Target, a YkgJ family cysteine cluster protein from Geobacteraceae: MNDHQAWERGARLMAALHDRLPHGVRQQLGTVLADYRRHKGEMLALTLATGSGGICRACGGQCCQNGKYRFSGLDFLSLLEQQTPVPAPDFARKPFCPYGDADGCRMAAPFRPLDCVLFICDAIADRLEEPATHALARLEQELRQGVRRAEALLGQRLGQPLLLLAEHPDGTDLPRR

Starting design, a 63-residue minibinder: SIFHEFKDILSRLRPLVKEMGVDLDENEIREVAEYLVYVGGYPYTDAEKKAAIAKFYKKYKAQ

Folding the sequences together gives this model.
């Protein structure tokens, strides 16, 4: 199964999951995802304030290489819940991220994969002052708690890669981290 | 952290690829490392790493 087929199967699995949610569960998921998107935006604003855009352009987006596994089932649900079109991945761009182009990431900040938001390279980290470092640590905990809340609410793993859902067609269980 | 896992896995994959004699470039080796991080089974044995290397070699090179 190629990457495009795996992506489409993962997307269908998550869309079917969302479609069958009871109304009350869907509303609770919406509250969790709203906080999830907000905390992502706050975290990216702190790293952007260091001049991360210029740093990433200078390095050529090295940490975005091979980023195809970072887009999760939960990240897909966040776009779906907001009725936001999922940027079509381009797997032919290897080794570059399938969600990128010449202008950078095609995903708006609130919808970027969790691990793309959480990863802070050494060049950016060296520019962070102590208050920003503390704020980022709090936001990381809030984001990870958001994933756990969504998973508890839906009774399944959601923080796993969309591409890997097809390898486990009966469920979304992957080895525990 | 997943960053720690990635670095640890990647550092071991490089010599294993050389030992196995498979033709994977650095970017392809990084892709194997990212796969192993996101499968979520860390830590991995050398046998498990070799199985992942063979998987990606078969997928992209051996036709």
């Amino acid at each position: 199964m190629n990457d495009h087929q795996a992506w489409e199967r993962g997307a269908r699995l998550m869309a079917a999951l969302h479609d069958r949610l009871p109304h009350g569960v869907r509303q609770q998921l919406g509250t969790v995802l709203a906080d999830y998107r907000r905390h992502k935006g706050e975290m990216l604003a702190l790293t952007l304030a260091t001049g991360s855009g210029g740093i990433c352009r200078a390095c050529g987006g090295q940490c975005c290489q091979n980023g195809k596994y970072r887009f999760s089932g939960l990240d897909f649900l966040s776009l779906l819940e907001q009725q936001t079109p999922v940027p079509a991945p381009d797997f032919a761009r290897k080794p570059f991220c399938p969600y990128g182009d010449a202008d950078g990431c095609r995903m708006a900040a609130p919808f970027r994969p969790l691990d793309c938001v959480l990863f802070i390279c050494d060049a950016i980290a060296d520019r962070l002052e102590e208050p920003a470092t503390h704020a980022l640590a709090r936001l990381e905990q809030e984001l990870r708690q958001g994933v756990r809340r969504a998973e508890a609410l839906l009774g399944q793993r959601l923080g796993q890669p969309l591409l890997l859902l097809a390898e486990h067609p009966d469920g979304t269980d992957l080895p525990r981290r | 952290s997943i960053f720690h896992e990635f670095k640890d896995i990647l550092s071991r994959l490089r010599p294993l690829v050389k030992e196995m004699g498979v033709d994977l470039d650095e970017n392809e080796i990084r892709e194997v490392a990212e796969y192993l991080v996101y499968v979520g089974g860390y830590p991995y044995t050398d046998a498990e790493k070799k199985a992942a290397i063979a998987k990606f070699y078969k997928k992209y090179k051996a036709q």

The site on the target mixes helix and loop, taking in Q62 to R70, K94 and P95, D115 to D122, and residues from Q160 toward the C-terminus. The binder meets it with three helices. Nothing here is assayed: all structures and effects on binding are a model's predictions.

Y35V shrinks a residue on binder helix 2 that rests against target Y69 and L164. From what the model says, it likely enhances binding. Valine keeps only the Y69 contact, while binder I2 and F3 gain contacts along target L118 to I120. The smaller side chain may let helix 1 settle closer in this background. This variant becomes the working design.

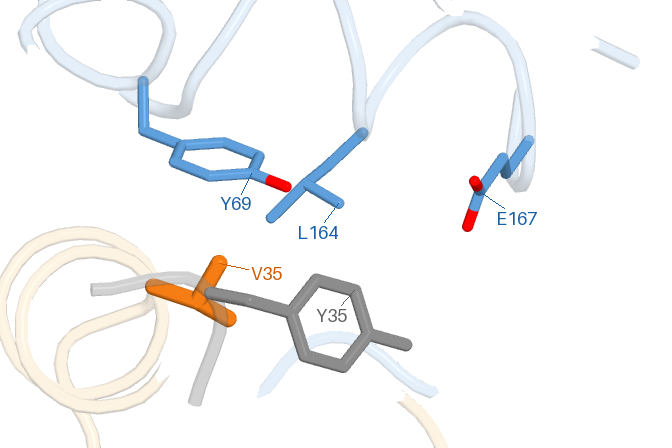
Y35V beside target Y69, L164 and E167, with the old side chain gray, the new one orange and target residues blue. Here and below, any dashes link polar atoms that lie close in one sampled model; some don't hold up in repeat predictions, and the text doesn't count them.

F6R+K55L+K59E changes binder F6, which lies against target F119; K55, which grazes target E167 and H168; and K59, which pairs with E167. Together they give a lower predicted affinity. The binder shifts position: R6 has no stable partner, L55 meets target Y69 and E167, and E59 hydrogen-bonds to Y69 near the acidic target D3. Lost packing and charge repulsion could both contribute, but the mutations are not separated.

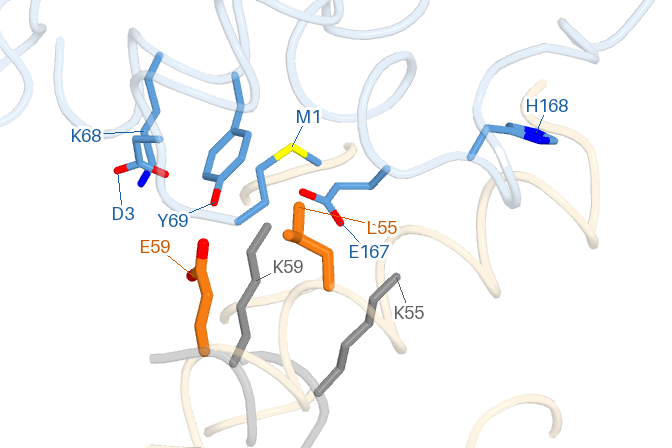
K59E and K55L with target D3, K68, Y69 and E167.

G40Y puts a ring on a binder loop residue with no lasting target contact. The modelled complex seems more loosely bound. Y40 reaches target R177, and binder V39 trades its backbone hydrogen bond to target Q160 for contact with P161. Glycine may permit a loop shape that tyrosine strains.

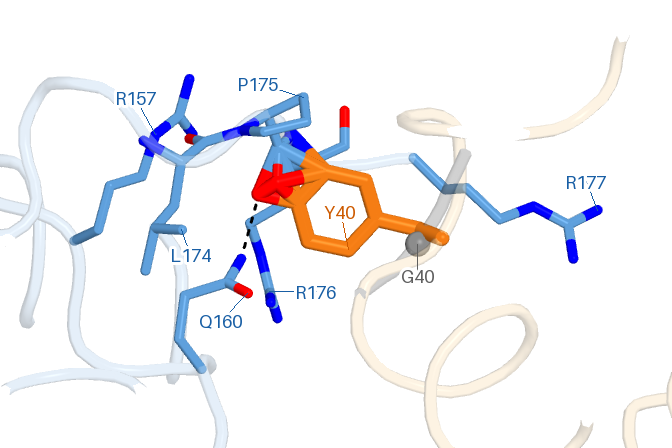
G40Y with target Q160, P175 and R177.

I2K places a charge where binder helix 1 nestles against target D115, L118 and F119. Predicted binding after the mutation: reduced, tentatively. Lysine retains only L118 and sits near target R144, so it probably exchanges nonpolar packing for repulsion.

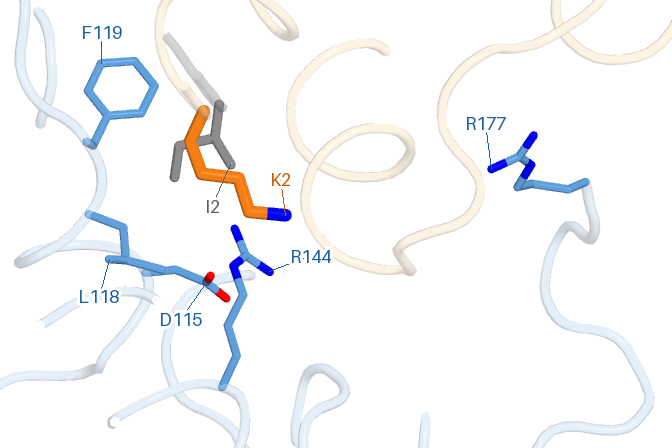
I2K with target D115, L118, F119 and R144.

N27D alters a binder residue that touches target P95 and makes a backbone hydrogen bond to target N66. According to the model, it likely diminishes binding greatly. No reliable bound arrangement emerges, so there are no new contacts to read. Aspartate has nearly the shape of asparagine, which points to its charge or the missing amide donor as the cause.

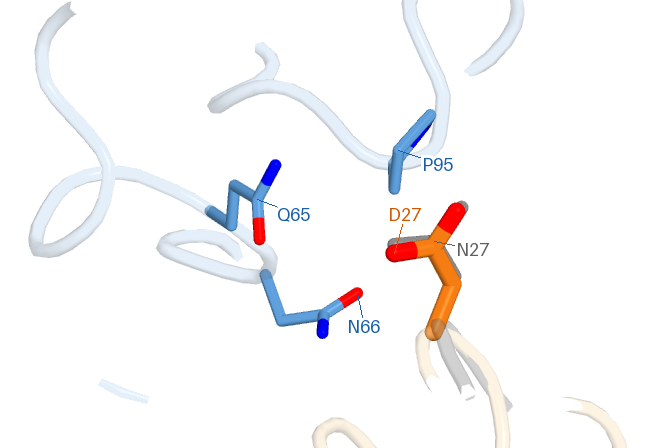
N27D with target Q65, N66 and P95.

R30L+V39Y+G41L spans binder helix 2 and the next loop. R30 bonds to the target Q62 backbone and touches Q65; V39 has a backbone bond to target Q160 and lies against L164 and P175; G41 skims target P175 and R176. The computed affinity is severely compromised. The model cannot place the binder with confidence, and no single mutation can be blamed.

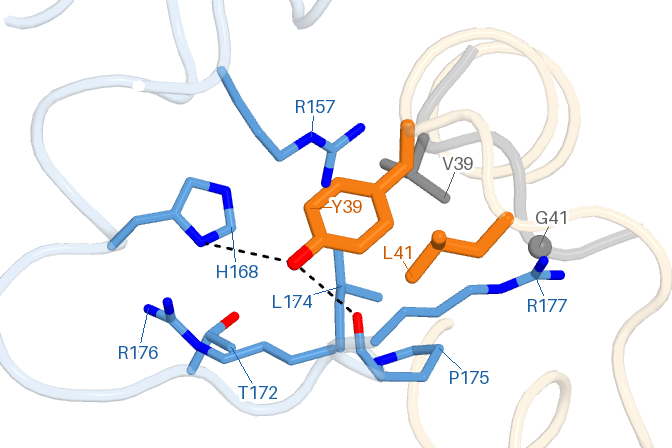
V39Y and G41L with target L174, P175 and R176.

F3Y adds a hydroxyl to the binder ring covering target F119, I120, C121 and D122. With it, the predicted complex seems more tightly bound. Tyrosine keeps the same neighbors, and binder Y38 gains a backbone hydrogen bond to target R177. A polar tip may suit this partly polar patch, though the local contacts do not explain the gain. F3Y joins the working design.

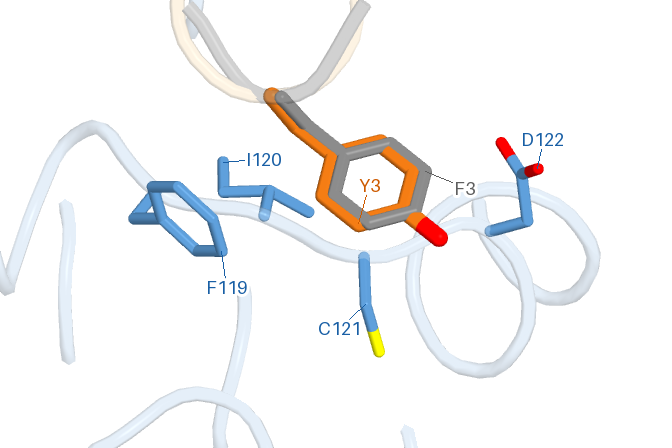
F3Y with target F119, I120, C121 and D122.

E31Q neutralizes a binder glutamate that sits among target N66, K68 and Y69, with a salt bridge to K68 and a hydrogen bond to Y69. Binding in the model: tentatively weaker. Glutamine hydrogen-bonds to N66 and K68, but these neutral bonds apparently do not make up for the ion pair and the Y69 contact.

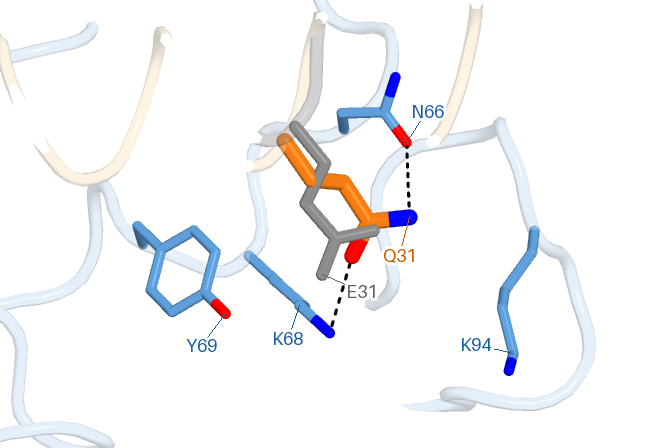
E31Q with target N66, K68, Y69 and K94.

E31R reverses the charge of that same partner of target K68. The model says this likely weakens binding sharply, and it offers no dependable complex. A long cation would plausibly be repelled by target K68 and K94, which fits the order at this position: negative ahead of neutral, neutral ahead of positive.

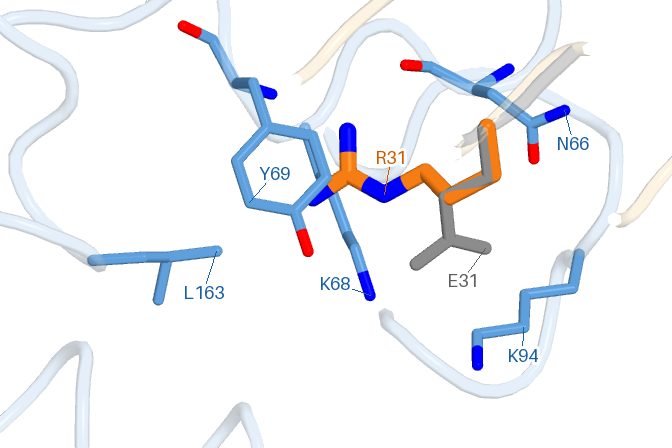
E31R laid onto the earlier design's pose, with target N66, K68, Y69 and K94.

Y38G removes a binder side chain that contacts target Y69, R70, D115 and P161 and hydrogen-bonds to R70; the residue also has a backbone bond to target R177. Introduced into the binder, it gives an improved predicted affinity. Glycine only brushes the surface, while binder K55 gains a salt bridge to target E167 and binder K7 loses one to target D122. The ring may have crowded the interface despite its contacts. Y38G is carried forward.

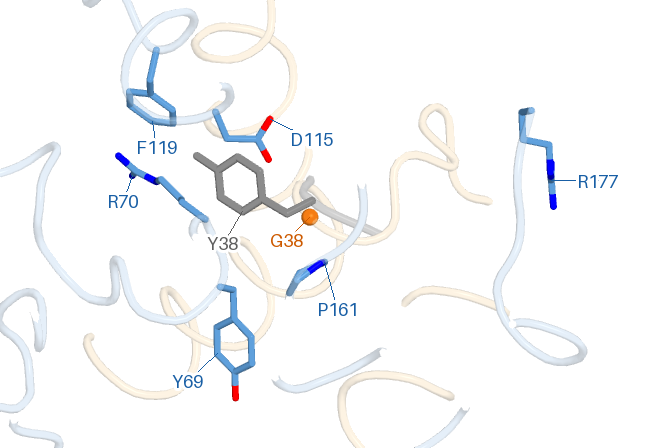
Y38G with target Y69, R70, D115 and P161.

K59H replaces a lysine on binder helix 3 that pairs with target E167. The computed complex seems far more loosely bound. Histidine holds no consistent contact, and the bonds from binder V39 to target Q160 and binder Y60 to target D3 disappear. It is probably too short and too weakly charged to stand in for lysine.

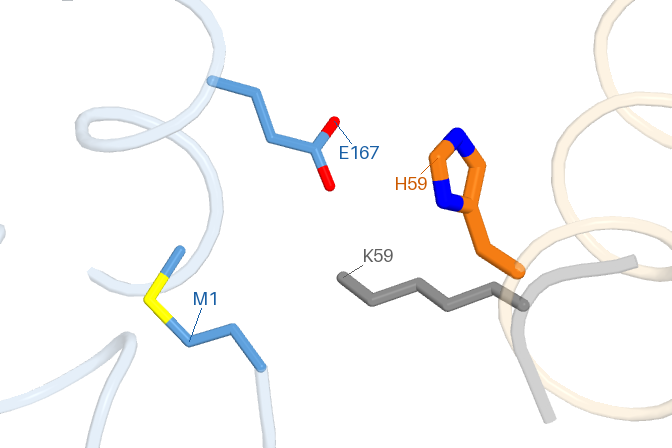
K59H with target M1 and E167.

E34M swaps out a binder glutamate that leans on target N66 and Y69 and forms a salt bridge with R70. Expected binding afterward: greatly reduced. Methionine touches target N66, R70 and F119, while binder N27 and R30 lose their hydrogen bonds to target N66 and Q62. A long nonpolar chain in this polar spot may displace helix 2.

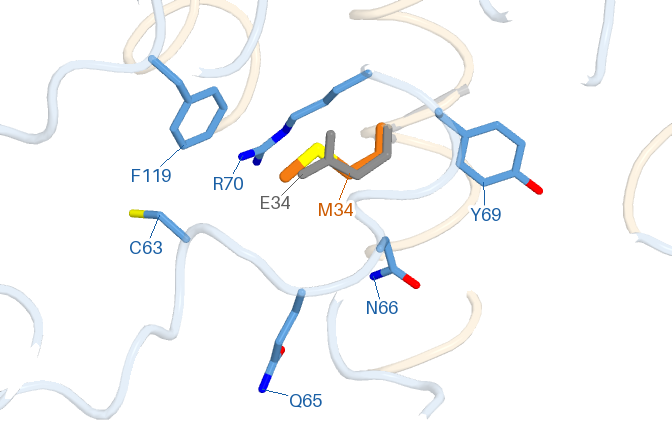
E34M with target N66, Y69, R70 and F119.

K59R keeps the binder's positive charge opposite target E167. Going by the model, it likely diminishes binding. The salt bridge survives, but binder V39 loses its backbone bond to target Q160. Charge alone seems insufficient, and the bulkier arginine may seat the binder less well.

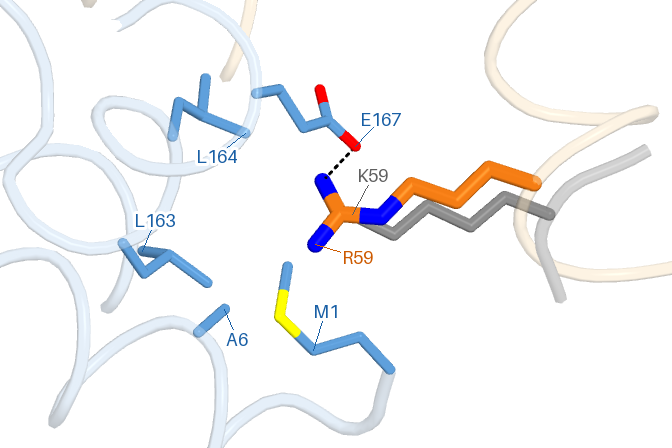
K59R with target L163, L164 and E167.

I2L moves the branch point of the binder side chain lying on target D115, L118 and F119. The resulting affinity is predicted to fall. Leucine keeps these neighbors and helix 1 gains salt bridges, but binder N27 loses target N66 and P95, and binder R30 loses target Q62. A small change of shape here may carry through to helix 2.

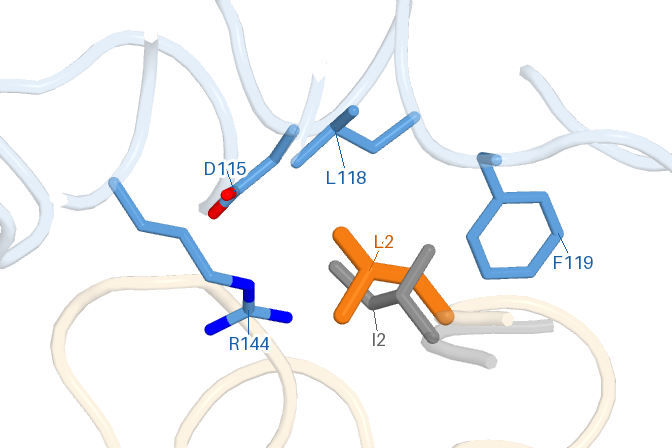
I2L with target D115, L118, F119 and R144.

Y3E exchanges the binder ring over target F119 to D122 for an acid. In the prediction, the complex seems much more loosely bound. Glutamate hydrogen-bonds to the backbone of target C121 and D122, but gives up I120 and brings its charge close to that of D122. Repulsion and lost aromatic packing probably outweigh the new bonds.

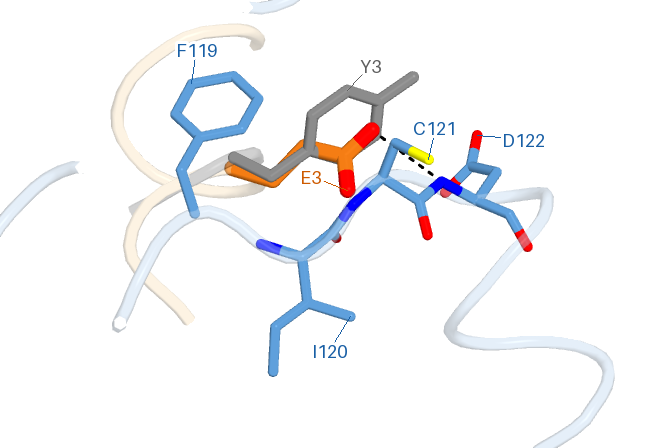
Y3E with target F119, I120, C121 and D122.

I2V+Y3E+F6Y combines that mutation with changes to binder I2, on target D115, L118 and F119, and binder F6, also on F119. Modelled binding relative to the working design: reduced, tentatively. V2 loses D115, Y6 stays on F119, and E3 makes the same contacts as before. The drop is milder than for Y3E alone, suggesting some compensation, though its source is unclear.

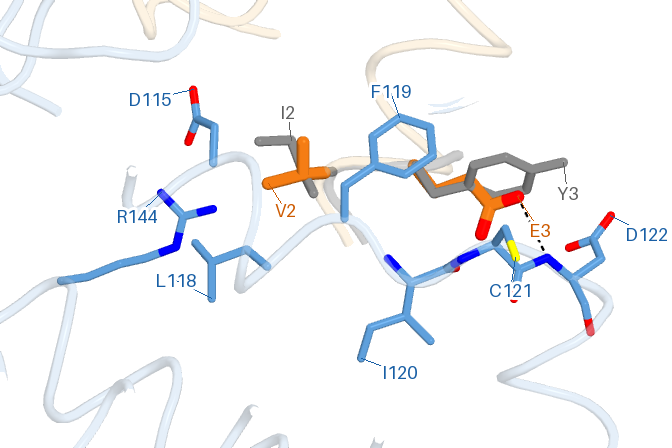
Y3E and I2V with target D115, L118, F119 and D122.

R30F puts a ring in place of the binder arginine that bonds to the target Q62 backbone and touches Q65. From what the model says, it likely has little effect on binding. Phenylalanine lies against target Q65 and N66, and binder K7 regains target D122, perhaps offsetting the lost hydrogen bond. The working design keeps R30.

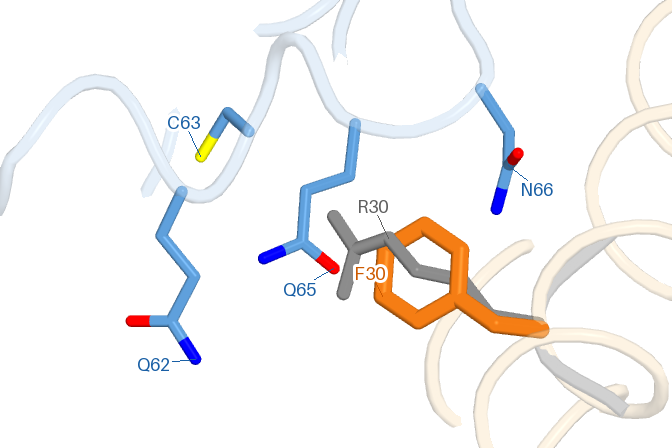
R30F with target Q62, Q65 and N66.

E34S+V35Y+V39Y reworks binder helix 2. E34 touches target N66 and Y69 and pairs with R70; V35 touches Y69; V39 meets target P175 and has a backbone bond to Q160. Introduced together, the mutations give an improved computed affinity. S34 makes only glancing contact, Y35 spans target Y69 and L164, and Y39 adds packing against target L164 and L174 and a hydrogen bond to the D173 backbone. Binder K59 now pairs with target D3.

Broader aromatic packing may explain the gain, but no mutation is isolated. Valine was favored at 35 while Y38 was present, so either Y38G makes room for Y35 or the other mutations cover its cost. The whole set is carried forward.

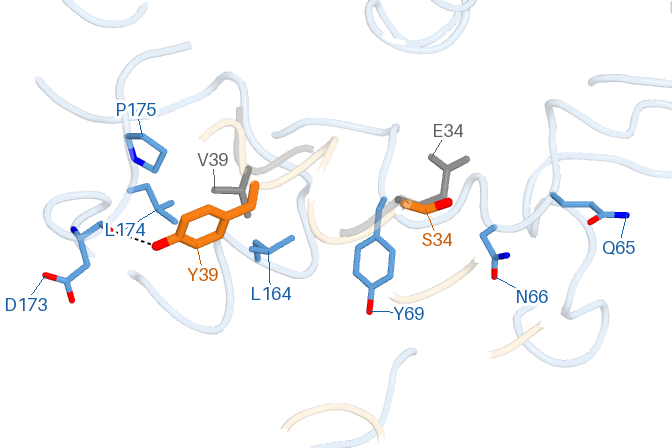
V39Y and E34S with target N66, Y69, L164, D173, L174 and P175.

This last variant is the best overall. It differs from the start by F3Y+E34S+Y38G+V39Y and is predicted to bind far better, with a confidently modelled interface.

Final design: SIYHEFKDILSRLRPLVKEMGVDLDENEIREVASYLVGYGGYPYTDAEKKAAIAKFYKKYKAQ

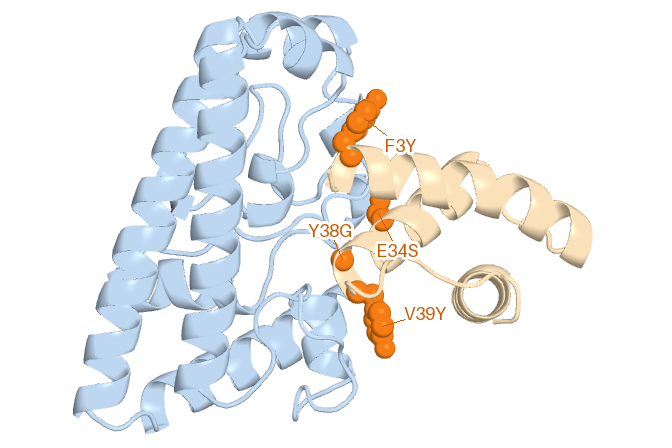
The final complex, target pale blue and binder pale orange, with side chains that differ from the start as orange spheres.

On binder helix 1, the predictions favor a hydrophobic cluster around target F119: isoleucine at 2, ahead of leucine or lysine, and tyrosine at 3, ahead of phenylalanine and far ahead of glutamate. Binder F6 completes the cluster, while H4 and K7 engage target D122.

On helix 2, they favor neutral asparagine at 27 beside target P95, glutamate at 31 facing target K68 and K94, and glycine over tyrosine at 38. Position 30 accepts arginine or phenylalanine. Serine at 34 and tyrosines at 35 and 39, whose rings cover target Y69, L164, L174 and P175, are supported only as a set. On helix 3, they favor lysine at 59, within reach of target E167 or D3, alongside binder K55 paired with E167.

The predictions disfavor charges at binder 2 and 3, aspartate at 27, loss of the acid at 31, methionine at 34, tyrosine at loop position 40, and histidine or arginine at 59.